# Minibinder mutations against a Sphingomonadales pili assembly chaperone domain

The target was the pili assembly chaperone N-terminal domain-containing protein from Sphingomonadales.

Target sequence: MRLQSASLLLALGATPVTAQTALRVQPLTVEVTSPAQASAVSVQNRGARPMNLQVRVFDWTQVNGQDQIAPTTEVVASPPAMTIPPGASYTVRIARTAGPVSMGERSYRLWIDELPPPARQMPSGGGEVDVRLRYDLPAFFRDGDPQPALAWRAYRSGGQLVIEATNSGRSHARIDNLRLEGAQAPISFGSGLNGYVLPGATRRWVAPAGAVLPTADSNVTLVAGVGGREIRQATTIATR

Starting binder: LYLNISETKDYVIVTIKAKDYKEPLVKMPKEQVSKVEVSHKEEDGYLKVTVKIRDKKTDAKLYYIFYIPLKKN

The predicted pose of the binder on its target:
Amino acid sequence: MRLQSASLLLALGATPVTAQTALRVQPLTVEVTSPAQASAVSVQNRGARPMNLQVRVFDWTQVNGQDQIAPTTEVVASPPAMTIPPGASYTVRIARTAGPVSMGERSYRLWIDELPPPARQMPSGGGEVDVRLRYDLPAFFRDGDPQPALAWRAYRSGGQLVIEATNSGRSHARIDNLRLEGAQAPISFGSGLNGYVLPGATRRWVAPAGAVLPTADSNVTLVAGVGGREIRQATTIATR
Amino acid sequence: LYLNISETKDYVIVTIKAKDYKEPLVKMPKEQVSKVEVSHKEEDGYLKVTVKIRDKKTDAKLYYIFYIPLKKN
């Protein structure tokens, strides 16, 4: 999806500041299978200045098709804060202190934030615009090899075309390249990753503005990658 | 402040343009990015501009949070 240009005029009295990608994090998904309770994340400062980082873990749910996070005591980051010299790499341990997951999969978000926010703590060097980084990563703790179980629906509502996926399985489903194919040109809901559907959740996608929409009661084919495997499913566009 | 998201053949570029100044805020290889979202809010004497970049392969998200002073210090 492309963003529209936005115009906001701001008068600056200093030289420009260039944004930087100074922090490398690996892996970008934490996955832990029982009886293991922990995994490690590597954090590398690729910049020229020390970086102060805070690491927090949140419970991750999906409610009304939207991601939600909340504080949790089930998983901790060790250390929860660090200062990384230029060029150095440190390891953060992500551990579920509630113990190994006994059934299914538990989902979390890991935040790695550069602190503090700018105030008088950052030297004036010519530019007045400061930047801070945040990584927000999925983390999954599971028992065995639980599977998703998706049910798909497509419908017209309020002049829009909507696809829903409901996951009644015990693990998340990774959805990519979601589209509808039929008698007309395909309708894409985005190339690449469309998102995750957590266990017990329903997720929705809306066709992009300007797409030529099939009429209600049309038969189409829903096509998506689910966990790296393509699925193709005959689907009828419902009304409302 | 002029916020613009553009693409070259190899990059997704987020640009800020102000009166005597024009410079890219973020420049990311296209092959690493599935989506870029920009929002802004005035907060604590700053215009806070958040550039949210979604990874192409994972559900990882990278935020660049720019703090642009609304007045001179």

All structures and changes in binding described here were computed, and none was checked by measurement.

## The binder's fourth and sixth strands

The first candidate carried E37D, shortening a fourth-strand glutamate that had no stable contact with the target. The mutation was predicted to leave binding unchanged. The binder's pose moved, but Asp37 found no lasting partner either, so the starting design remained the current lead.

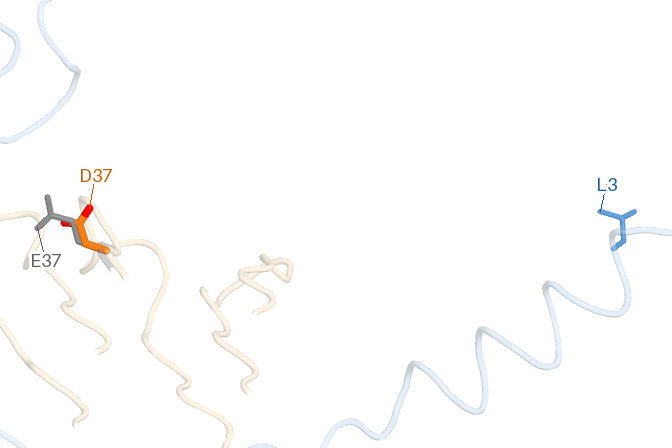
E37D near target Leu3, with the old side chain in gray, the new one in orange and target residues in blue. The close-ups each come from a single predicted structure, whose polar contacts are dashed; the text goes by what most predictions agree on, which may be fewer bonds.

K61N changed a sixth-strand lysine that formed a backbone hydrogen bond with target Asp136 and held its positive charge near target Arg109. By the model's reckoning, this variant was a stronger binder than the starting design, and it became the current lead. Asn61 kept the backbone bond without the charge, which probably relieved repulsion from Arg109. In the shifted pose, binder Arg54 reached target Leu193 and the backbone of binder Asp59 bonded to target Tyr196, while binder Pro69 left target Glu128.

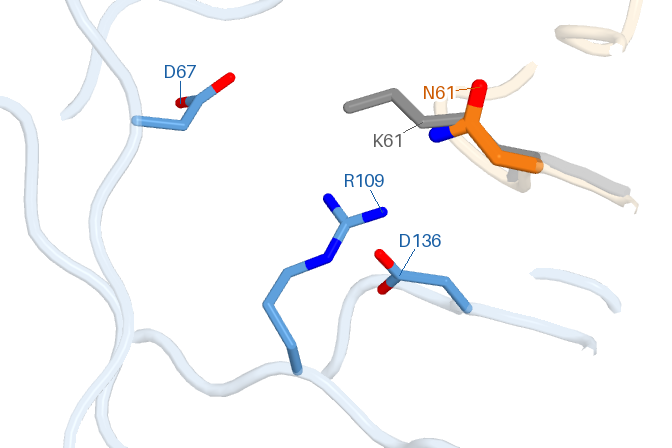
K61N with target Asp67, Arg109 and Asp136.

E43N removed the charge from another fourth-strand glutamate with no persistent target contact. Predicted engagement with the target held steady. Asn43 was just as uninvolved, suggesting that the charge here mattered little, and the mutation was not kept.

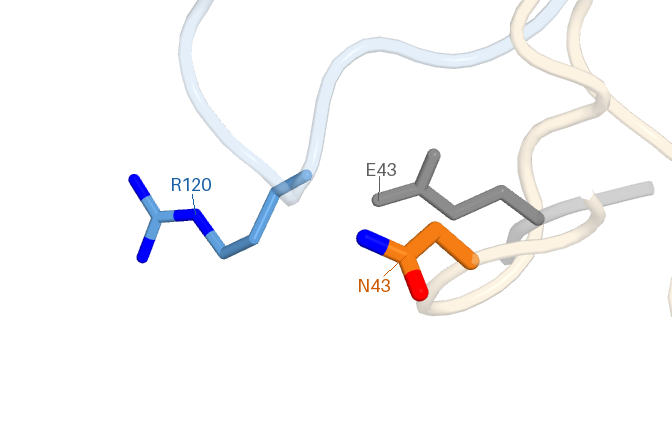
E43N near target Arg120.

L62I altered the branching of a sixth-strand leucine that rested against target Tyr135. Per the model, binding moved neither up nor down, so the lead stood. Ile62 still met Tyr135, which apparently accepted either hydrophobic shape. The pose shifted and brought binder Asp44 and Tyr46 to the target's Pro117–Ala119 loop, without a net benefit.

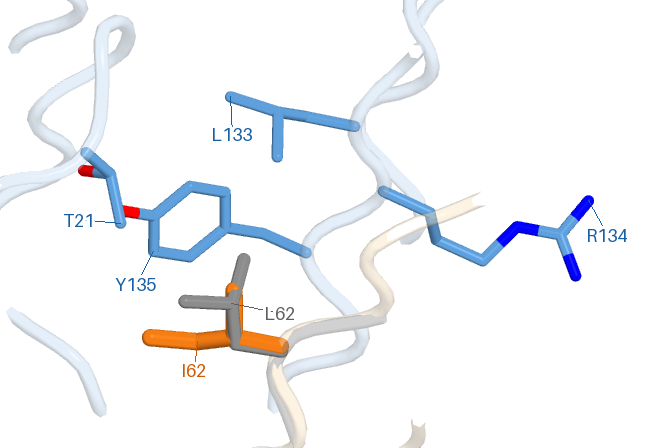
L62I with target Thr21, Leu133, Arg134 and Tyr135.

S34R put a long, charged side chain on the fourth strand, where serine had touched target Leu193. The predicted effect on binding was neutral, and Ser34 was retained. Arg34 also lay against Leu193. Binder Thr58, Ala60 and Asn61 gained contacts, but binder Arg54 lost its hold on target Leu193 and binder Asp59 its backbone bond to target Tyr196. These changes may have cancelled out.

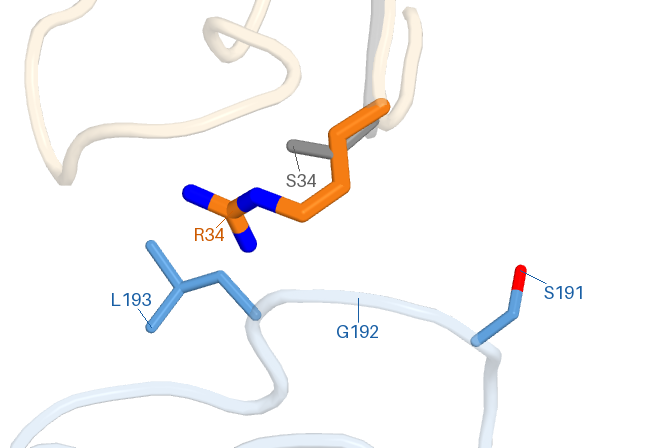
S34R with target Ser191, Gly192 and Leu193.

## The third strand and the aromatic residues of the sixth

L25Y enlarged a third-strand leucine that only grazed target Val17 and Thr18. Compared with the current lead, it produced equivalent predicted binding and was set aside. Tyr25 settled against Thr18, and the altered pose brought binder Tyr46 and Tyr67 to the target's Pro116–Pro118 stretch. The added contacts did not explain the flat result.

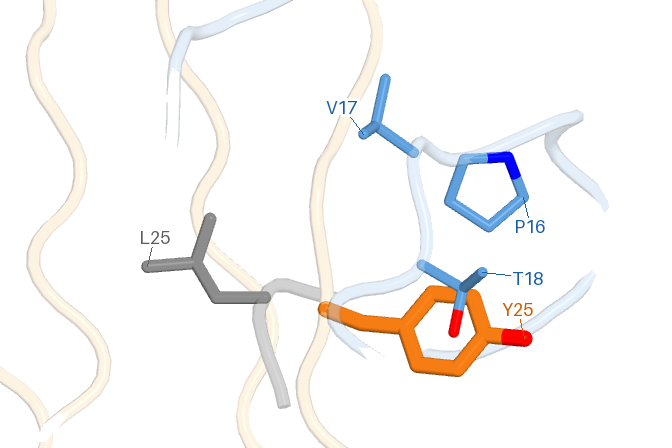
L25Y with target Pro16, Val17 and Thr18.

Y64L replaced a sixth-strand tyrosine that hydrogen-bonded to the backbone of target Ala19 and leaned on target Leu133. This mutation was predicted to weaken binding and was dropped. Leu64 still touched Leu133 but had no hydroxyl for the hydrogen bond. The pose changed, and despite some new contacts, binder Ile68 no longer rested on target Val129, nor binder Arg54 on target Leu193. The ring, its hydroxyl or both had probably helped seat the strand.

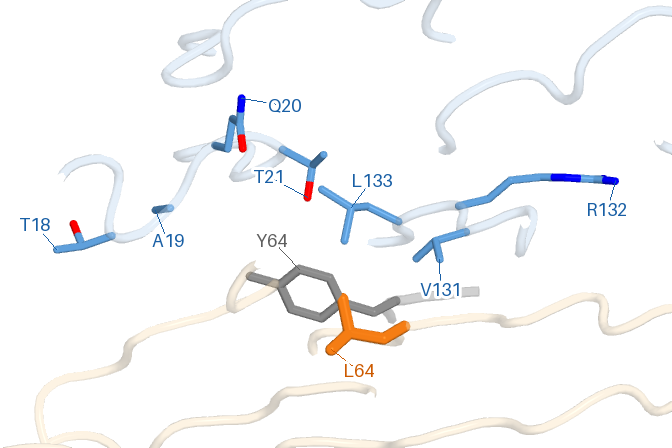
Y64L with target Thr18 to Thr21 and Val131 to Leu133.

F66Y added a hydroxyl to the sixth-strand phenylalanine lying across target Val129 and Val131. The model rated this variant as good a binder as the current lead, which kept its place. Tyr66 covered both valines, so the ring seemed to supply the useful contact, with the hydroxyl merely tolerated.

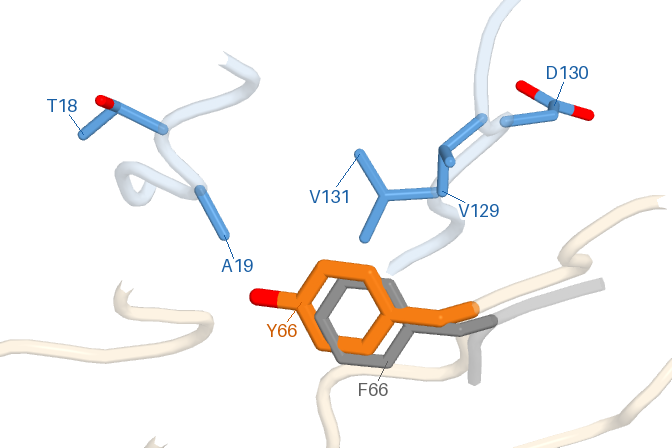
F66Y with target Thr18, Ala19, Val129, Asp130 and Val131.

F66M exchanged that same ring over the valines for a flexible thioether side chain. Engagement with the target was expected to fade, and Phe66 stayed. Met66 reached Val131 but not Val129, and the shifted pose also cost contacts with target Leu193 and Tyr196. Taken with F66Y, this suggested that hydrophobicity alone was insufficient and that a broad ring was better at spanning both valines.

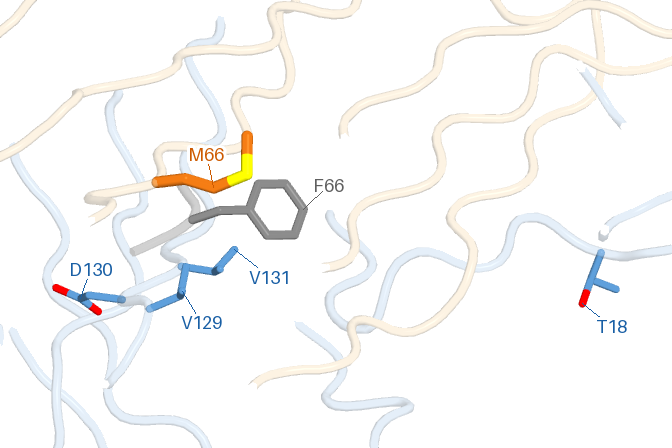
F66M with target Thr18, Val129, Asp130 and Val131.

P24M replaced a third-strand proline that lightly brushed target Ala14, Pro16 and Val17. Per the model, binding moved upward, and K61N/P24M became the current lead. In a new pose, Met24 lay against target Val129. Binder Asp44 met target Ala119 and formed a backbone bond with target Arg120, while binder Tyr46 met target Pro117. The longer hydrophobic side chain plausibly helped bury Val129, and removing proline may also have eased the strand's geometry. Similar loop contacts had brought no gain with L62I or L25Y, so they were unlikely to be the whole explanation.

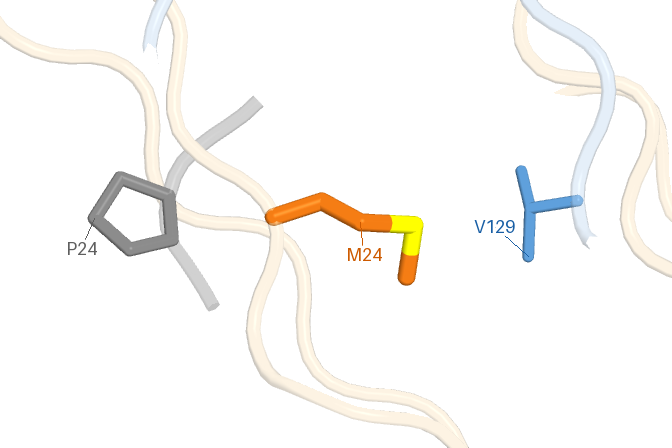
P24M with target Val129, the old binder superimposed on the new pose.

## The loops and the sixth strand's polar contacts

T58M lengthened a loop threonine that skimmed target Leu28, Thr29, Leu193 and Tyr196. Its effect on binding was computed to be neutral, and it was not adopted. Met58 made only glancing contact with Thr29, Leu193 and Tyr196, apparently finding no pocket to fill.

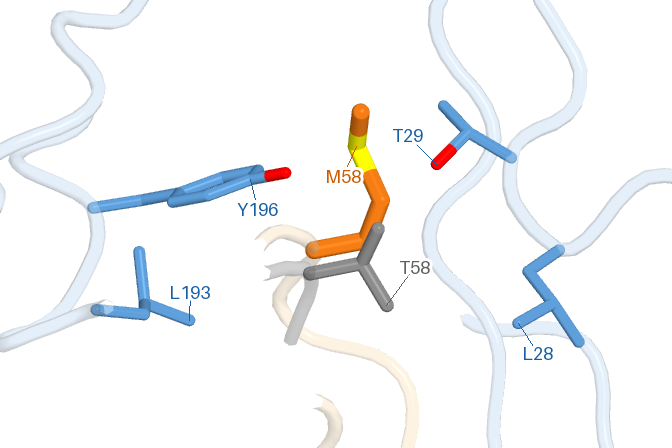
T58M with target Leu28, Thr29, Leu193 and Tyr196.

K56E reversed the charge of a loop lysine that hydrogen-bonded to target Ser191, touched target Gly192 and paired its backbone with target Leu193. It gave predicted binding equivalent to the lead's, and Lys56 remained. Glu56 kept only the backbone bond, which suggested that the lysine's other contacts contributed little.

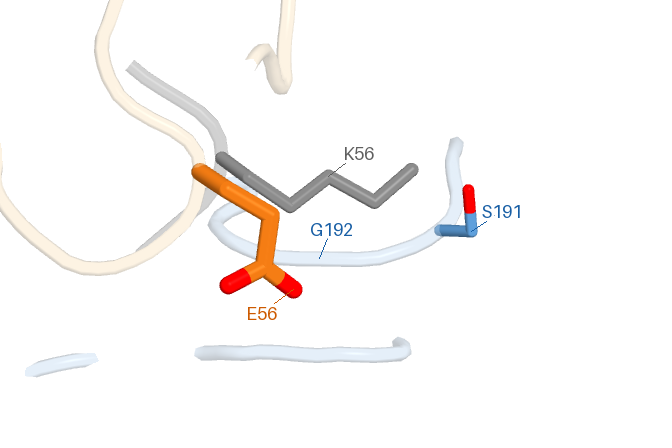
K56E with target Ser191 and Gly192.

Y63E placed an acid on the sixth strand, where tyrosine had rested on target Arg134 and bonded to it backbone to backbone. Binding was predicted to stay the same, so the lead did not change. Glu63 preserved those contacts and added a salt bridge to Arg134, but it also sat near target Asp136. Repulsion from that aspartate may have offset the attraction.

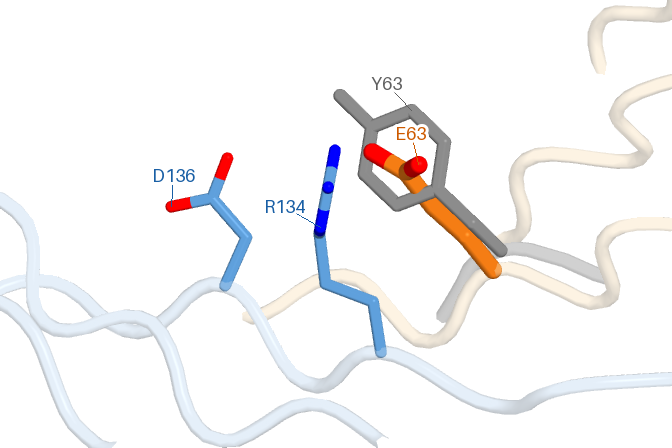
Y63E with target Arg134 and Asp136.

D59E extended a loop aspartate that formed a salt bridge with target Arg109, lay against target Tyr196 and bonded to both through its backbone, all close to the like charge of target Asp67. By the model's reckoning, the variant bound as well as the current lead, and it was not carried forward. Glu59 bridged target Arg203 as well as Arg109 and touched target Gly195, but was still near Asp67. Binder Lys56 and Tyr67 lost some contacts, perhaps balancing the gains.

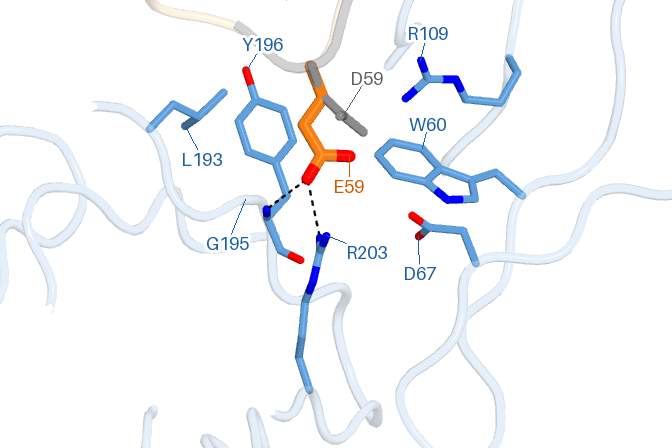
D59E with target Trp60, Asp67, Arg109, Leu193, Gly195, Tyr196 and Arg203.

Y21Q swapped a loop tyrosine resting on target Val129 for a polar amide. Modelled engagement with the target remained steady, and Tyr21 was kept. Gln21 still touched Val129 and added a hydrogen bond to the backbone of target Gly127, while binder Pro69 also reached Val129. A ring therefore seemed dispensable here.

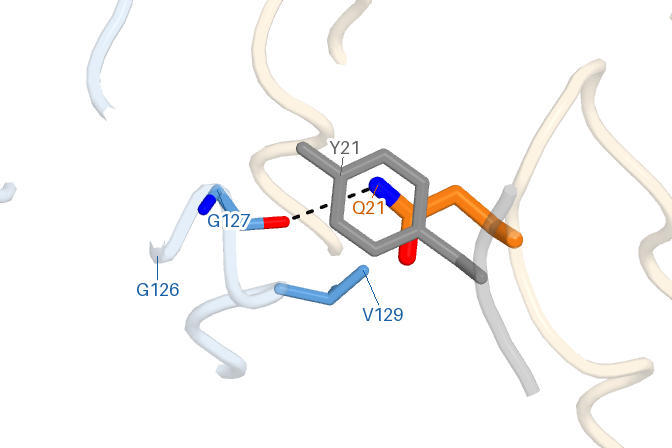
Y21Q with target Gly126, Gly127 and Val129.

## The interface as a whole

The best design was K61N/P24M. It was predicted to bind far better than the starting design, and its interface was modelled with confidence.

Final binder: LYLNISETKDYVIVTIKAKDYKEMLVKMPKEQVSKVEVSHKEEDGYLKVTVKIRDKKTDANLYYIFYIPLKKN

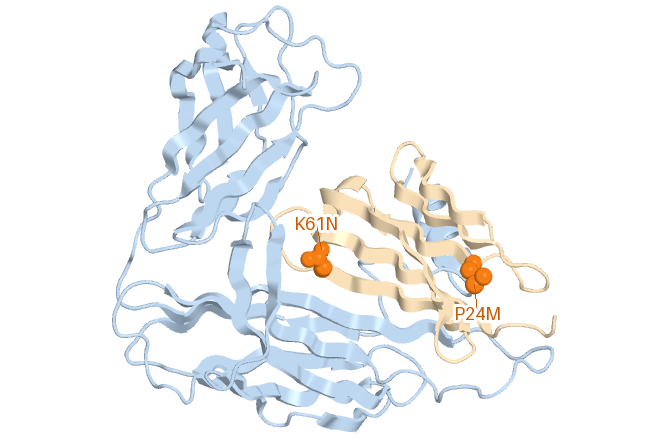
The final complex, with the target in pale blue, the binder in pale orange and the side chains that differ from the start as orange spheres.

The predictions favored a binder strand running along the target's Asp130–Asp136 strand, with binder residues 61, 63, 65 and 67 bonding backbone to backbone with target Asp136, Arg134, Arg132 and Asp130. The side chains between them covered a hydrophobic strip. Leucine or isoleucine suited position 62 against target Tyr135, tyrosine outperformed leucine at 64 by target Leu133, and phenylalanine or tyrosine outperformed methionine at 66 over target Val129 and Val131. Methionine was preferred to proline at 24, where it joined binder Tyr21, Phe66 and Ile68 around Val129.

Near target Arg109, the model favored neutral asparagine over lysine at binder position 61 and accepted either acid at 59. At the edges, binder Asp44 and Tyr46 held the target's Pro117–Arg120 loop, and binder Arg54 and Lys56 held the loop around target Leu193. The mutations tried at 21, 25, 34, 37, 43, 56, 58 and 63 made little predicted difference, even when they added a hydrogen bond or salt bridge. The features to avoid, on these predictions, were a positive charge at 61, a proline at 24 and the loss of the aromatic ring at 64 or 66.